Engineer: The target is 4-oxalocrotonate tautomerase, and the site is a patch of helices and neighboring loops. The binder is a 72-residue minibinder.

Target sequence: MPISVQVTKGLLTAKGERDVLPRVAEALLRVHGLADNAFMAPNVIGHLLVSPESESYVGGGFHSLAVIEVKVPTVTFPTAEVKQAFIGEVTDIIDTLKAGAHPRERTFVNVTYAVDGAWGIGGKAYTNEELGAAIQAAA

Starting binder: GGSLIAMLYRYPDRRRGRSYMSFLFQFILKKNGVEYTIRIPFRFRRATRRQERAVRREFRRLRRRLQRIAAA

Predicted starting complex, target first:
Amino acid sequence: MPISVQVTKGLLTAKGERDVLPRVAEALLRVHGLADNAFMAPNVIGHLLVSPESESYVGGGFHSLAVIEVKVPTVTFPTAEVKQAFIGEVTDIIDTLKAGAHPRERTFVNVTYAVDGAWGIGGKAYTNEELGAAIQAAA
Amino acid sequence: GGSLIAMLYRYPDRRRGRSYMSFLFQFILKKNGVEYTIRIPFRFRRATRRQERAVRREFRRLRRRLQRIAAA
């Protein structure tokens, strides 16, 4: 499950830059009950991207900005309540790790679904059924 | 035969100003060309270790039952 964390330079502390991906990955695994799953835990992956404030556009200006994107199979995040809980938790992680006065409303979180049969790991295109079987076999 | 995808969700939840620990069982059963989605929610004001073990035990019990149905 790919994680993209894009933040303005200086938004997070130096420790926060090291910690944000592990914390978001743990939250993603934990909400699915997969924190110790031998298949899924190593396949939650991501990048931290840091941009200068002069390249951080916010509604007609340039300000501190955080954008978190997570791609998941269509069989996950089935309800508004689960989505809200995850989005809220990721936003809280940014608020915990911020260095200064970054406002909560400048943190954006998106969950994007990959269609069935289009989940690539190591050159294999997984279906939802194949992912479910791999998760179950590693439980 | 059929197939089963089973997911257990655990997340903090707020309703009417109160905090809960919520759980959601999601089962997606495919059998005889038909797909069934089964969702079973649970909420506790405070999820004790005992309650969490009980929820996880119930999830495994239902998963095994649905796996047998899928395989039949």

How do they meet?

Analyst: Mostly through the binder's first two strands, which lie against the target loop around V75 to P78 and reach helical residues such as E81 and E129. Every structure and change in binding here comes from calculation, not measurement. Each variant is compared with the reference, meaning the best design so far.

Engineer: What happens with Y9T and R63T?

Analyst: Predicted binding is much weaker. In the first strand, binder Y9 rests against target H32, T76, P78 and V82 and hydrogen-bonds to the F77 backbone, while R63 in the binder's helix contacts target Q136. The variant cannot be placed reliably. Threonine probably lacks the reach of either residue, but the two effects are not separated.

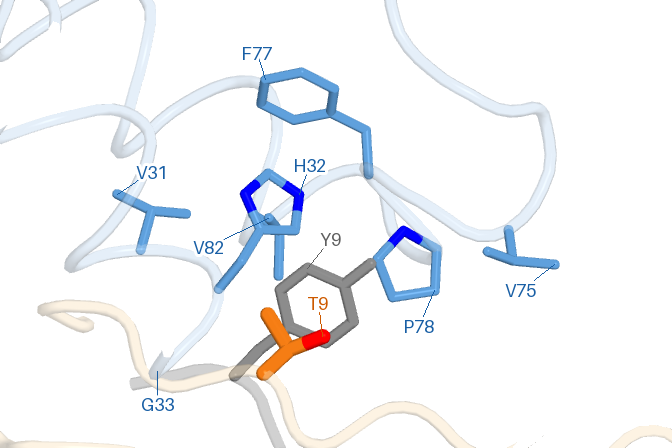
Binder Y9T, with the old side chain gray and the new one orange, near target H32, F77, P78 and V82 in blue. Here and below, any dashes link polar atoms that lie close in one sampled model; the text follows the consensus of the predictions, so the two can differ.

Engineer: And M7G with R15E?

Analyst: The calculation strongly disfavors them. Both sit in the binder's first strand, where M7 contacts target T76 and R15 forms a salt bridge with target E81. No dependable pose emerges. Glycine removes a hydrophobic side chain and may loosen the strand, while glutamate could repel E81.

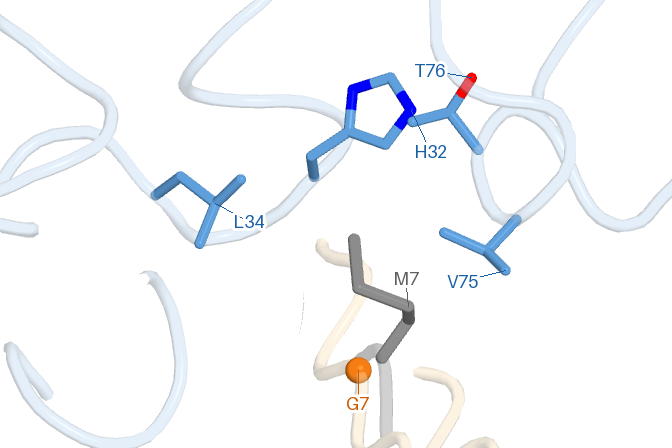
Binder M7G near target H32, L34, V75 and T76.

Engineer: How about I5N and I28Y?

Analyst: They are expected to hurt. Binder I5 lies against target V75, N128 and E129, and binder I28 meets V75 from the second strand. Isoleucine suits both a strand and a valine partner. The variant's placement is uncertain, but a polar amide and a bulky ring plausibly fit less well.

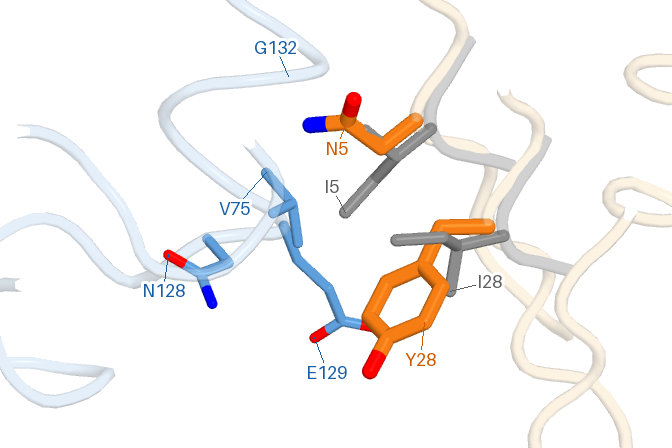
Binder I5N and I28Y near target V75, N128, E129 and G132.

Engineer: What does I5S do alone?

Analyst: Predicted binding is weaker, and no trustworthy pose remains. This isolates binder position 5. Serine is small and polar, so it probably cannot replace the isoleucine's nonpolar contact with target V75 and the helix carrying N128 and E129.

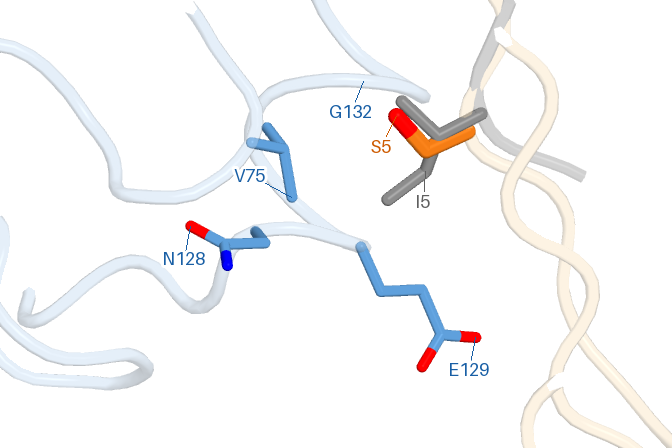
Binder I5S beside target V75, N128, E129 and G132.

Engineer: What about Y9R with Q26H?

Analyst: That pair is expected to hurt badly. Binder Y9 and second-strand Q26 both touch target P78, and they hydrogen-bond to the target backbone at F77 and V75, respectively. Arginine and histidine can donate hydrogen bonds too, but with different geometry. That may be the problem, though the new contacts cannot be modelled with confidence.

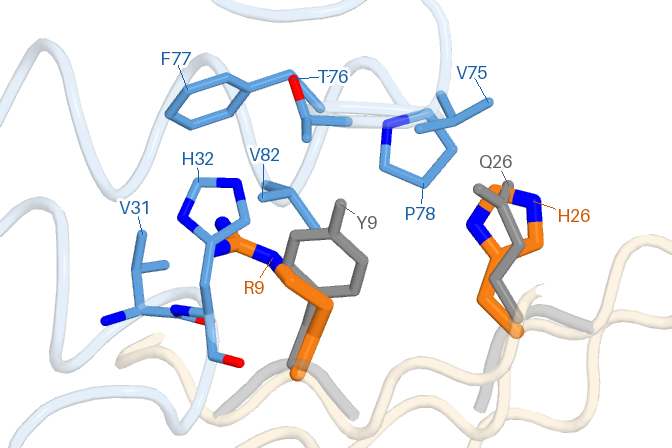
Binder Y9R and Q26H, laid onto the reference's pose, near target H32, V75, F77 and P78.

Engineer: And Y11W with I28S?

Analyst: The calculation disfavors this variant. Binder Y11, in the first strand, lies along target E81, V82 and A85. Tryptophan might crowd that helix, or serine might uncover target V75, which binder I28 contacts. Without a reliable pose, either remains possible.

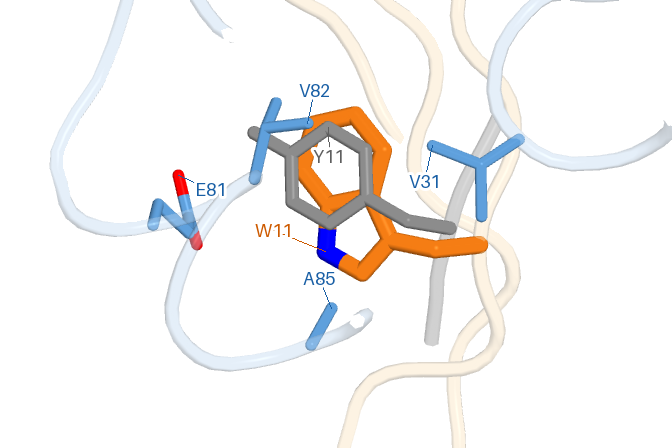
Binder Y11W near target V31, E81, V82 and A85.

Engineer: What do M7F and D13A give?

Analyst: Predicted binding is stronger, and this variant becomes the reference. Where binder M7 contacts target T76, F7 also reaches V75 and I135, nonpolar partners suited to an aromatic ring. Further along the strand, binder D13 has no steady contact, whereas A13 rests against target E81. E81 also gains a hydrogen bond from binder Y11 and a salt bridge with binder R43, and binder R10 no longer sits near the like-charged target R30. Broader packing and removal of an acid near E81 may both contribute.

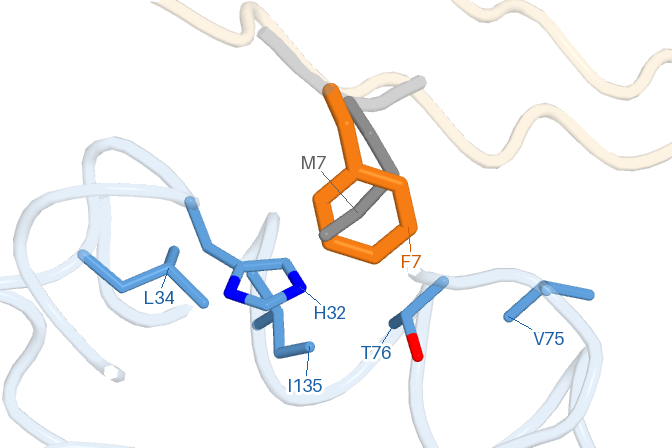
Binder M7F among target H32, L34, V75, T76 and I135.

Engineer: How does L8I fare?

Analyst: Predicted binding is essentially unchanged, so the reference keeps L8. Either side chain at this first-strand position only grazes target V31, H32 and G33, so moving the branch point probably alters little.

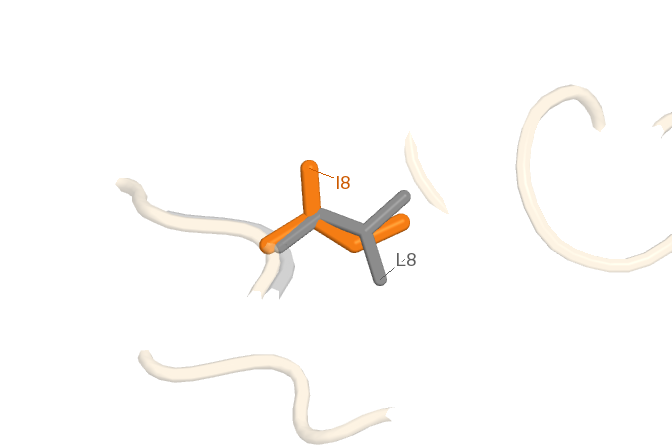
Binder L8I, with no target residue close enough to be drawn.

Engineer: And S3H with S22R?

Analyst: They are disfavored by the calculation. Binder H3 keeps the serine's hydrogen bond and packing with target E129. In the second strand, binder S22 only brushes target E81, while R22 forms a salt bridge with it. Binder L8 and Q67 also gain contacts, with target G33 and Q136. However, binder R43 loses its own bridge to E81, binder R39 leaves target P78, and binder R10 again approaches target R30. The new salt bridge may merely replace an existing one.

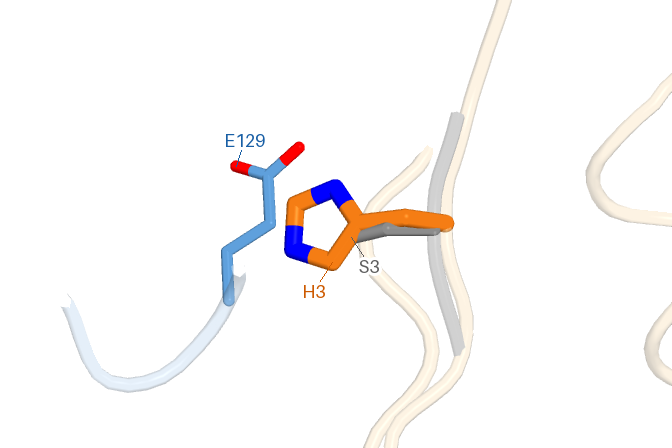
Binder S3H beside target E129.

Engineer: What about Y9V?

Analyst: It is expected to hurt. Binder V9 still contacts target P78 and V82 and adds V31, but loses H32 and the hydrogen bond to the F77 backbone. Elsewhere, binder L24 gains target P78 and binder F7 loses target I135. This single mutation suggests that hydrophobic contact alone cannot replace tyrosine's long ring and hydroxyl.

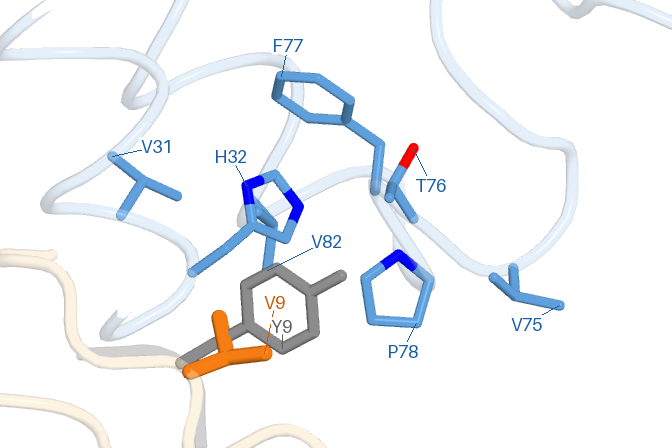
Binder Y9V near target V31, H32, F77, P78 and V82.

Engineer: What comes of F7R and I28K?

Analyst: Predicted binding is far weaker. In the reference, binder F7 and I28 both cover target V75, and F7 extends to target T76 and I135. The variant has no dependable placement. Two positive charges are probably costly to bury against such a largely nonpolar patch.

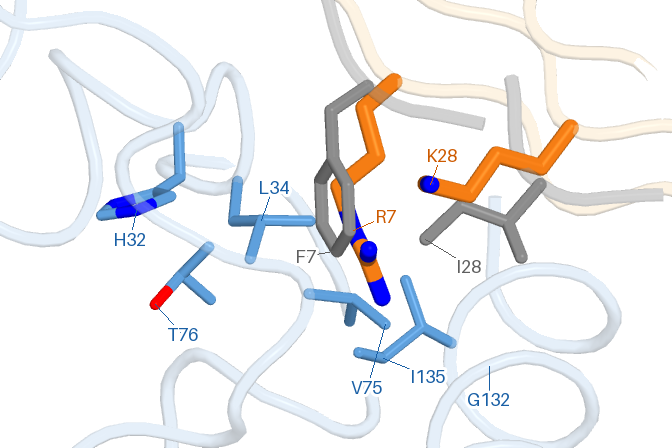
Binder F7R and I28K near target L34, V75, T76 and I135.

Engineer: And S22D with R39K?

Analyst: The calculation disfavors the pair. Binder D22 loses the serine's faint contact with target E81. In the third strand, binder R39 lies against target P78, whereas K39 only skims P78 and T79. E81 also loses its hydrogen bond with binder Y11 and its salt bridge with binder R43. A nearby acid may disturb that network, though the lysine could share the blame.

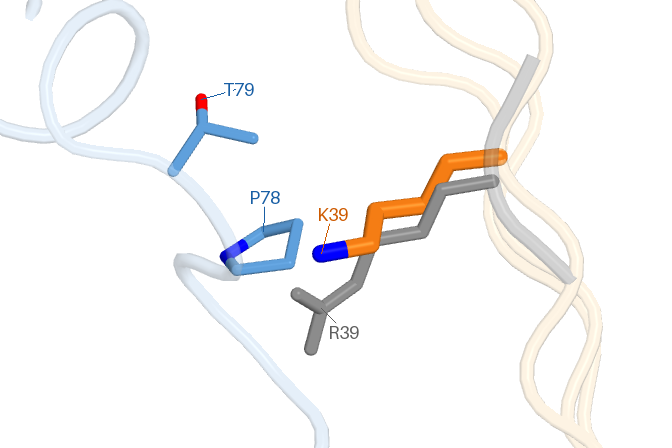
Binder R39K beside target P78 and T79.

Engineer: How do F7Q and Q26M fare?

Analyst: They are expected to hurt greatly. Binder Q7 gives up the ring's contacts with target V75, T76 and I135 and hardly reaches H32 and L34. Binder M26 lies against target V75 and P78 but cannot donate the glutamine's hydrogen bond to the V75 backbone. Position 7 seems to need nonpolar bulk, and position 26 a donor.

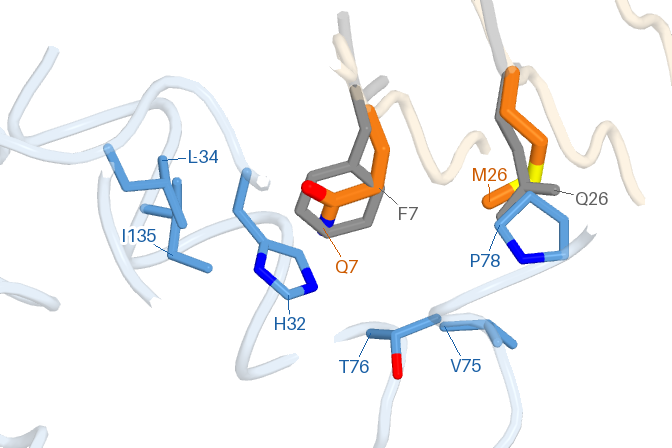
Binder F7Q and Q26M near target H32, L34, V75, T76 and P78.

Engineer: What about F7N and I28Y?

Analyst: Predicted binding is weaker. Binder N7 trades the ring's packing for a hydrogen bond to the target V75 backbone, while binder Q26 loses its bond there. Binder Y28 still contacts V75, and binder R39 gains a bond to the target P78 backbone. The new polar contacts apparently do not repay those losses.

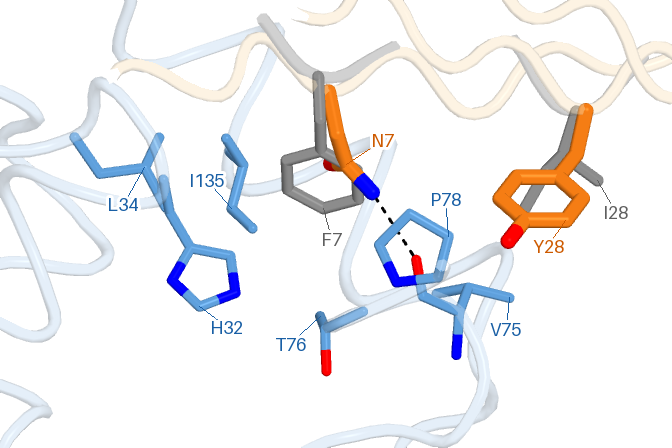
Binder F7N and I28Y near target V75, T76, P78 and I135.

Engineer: And Q26P with K30R?

Analyst: This variant is disfavored by the calculation. Binder P26 still touches target P78 but loses the bond to the V75 backbone, and proline tends to distort strands. Along the same strand, binder K30 grazes target E129, while its arginine replacement forms a salt bridge with target D116. Binder R39 gains a bond to the P78 backbone, and binder F7 loses target I135. Proline is a plausible cause, but it is not isolated.

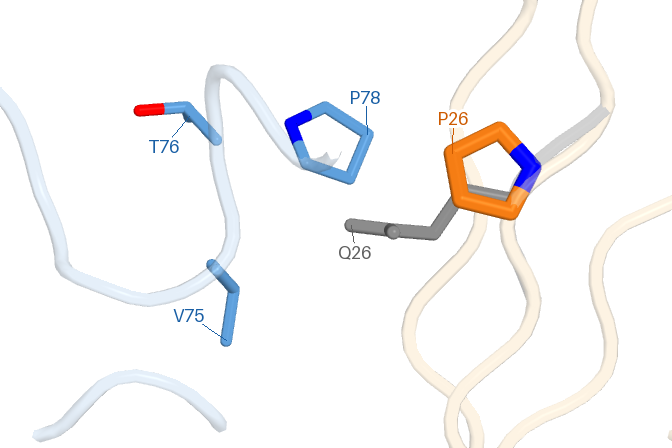
Binder Q26P beside target V75, T76 and P78.

Engineer: What happens with S22V and Q26N?

Analyst: The calculation favors them, and both join the reference. Binder N26 keeps the hydrogen bond to the target V75 backbone and the contact with P78, while binder V22, like serine, only brushes target E81. The contacts do not explain the gain. Valine's preference for strands or the shorter amide's lower flexibility might help.

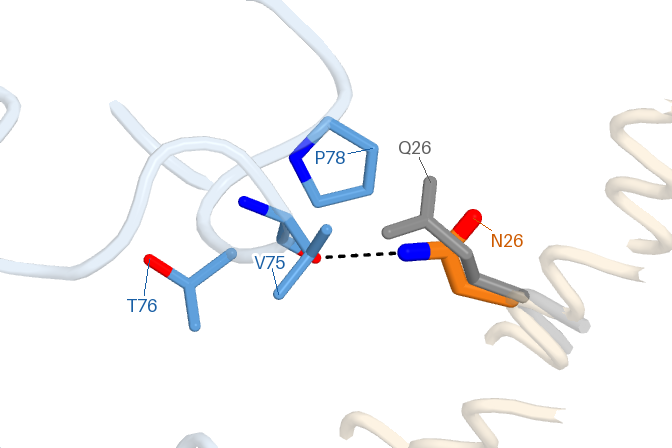
Binder Q26N beside target V75, T76 and P78.

Engineer: And A6Y?

Analyst: It is expected to help and is carried forward. Binder A6, in the first strand, has no lasting target contact. Y6 lies against target Q136 and hydrogen-bonds to it through its own backbone. The backbone of binder L4 also bonds to Q136, and binder L24 gains contact with target P78. The ring may hold the glutamine where its amide can pair with the strand's edge.

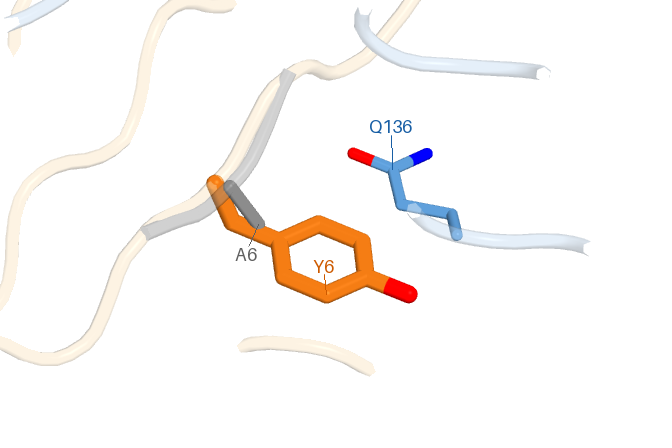
Binder A6Y beside target Q136.

Engineer: Which design is best overall?

Analyst: The one carrying A6Y, M7F, D13A, S22V and Q26N. Its predicted binding is much stronger than the starting design's, and its interface is modelled with confidence.

Final binder: GGSLIYFLYRYPARRRGRSYMVFLFNFILKKNGVEYTIRIPFRFRRATRRQERAVRREFRRLRRRLQRIAAA

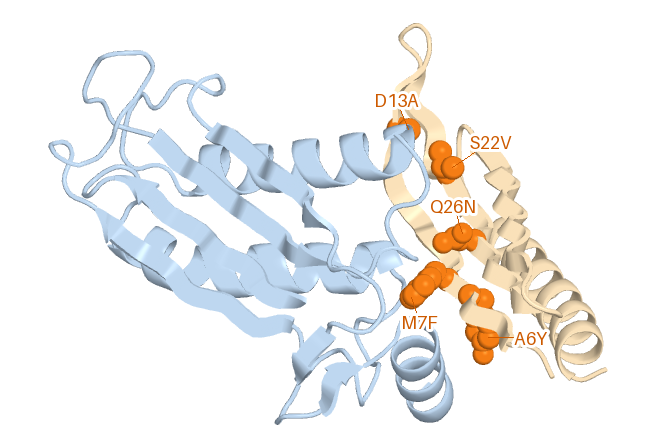
The final complex, with the target pale blue, the binder pale orange and the side chains that differ from the start as orange spheres.

Engineer: So what does this target want from a binder?

Analyst: The predictions favor nonpolar cover over target V75, supplied by binder I5, F7 and I28. Beside it, they favor side chains that hydrogen-bond to the target loop's backbone: tyrosine at binder position 9 for F77 and an amide at 26 for V75. Tyrosine at binder position 6 extends the interface to target Q136. Around target E81, the favored arrangement has binder Y11 and R43 as polar partners and a small, neutral residue at 13.

Single mutations support the choices at binder positions 5, 6 and 9, while the rest depend on paired mutations and modelled contacts. On that evidence, the predictions argue against small polar residues at 5, glycine or polar residues at 7, and replacing Y9, I28 or the amide at 26. They also lean against acids near target E81, and against new polar contacts that come at the cost of existing ones.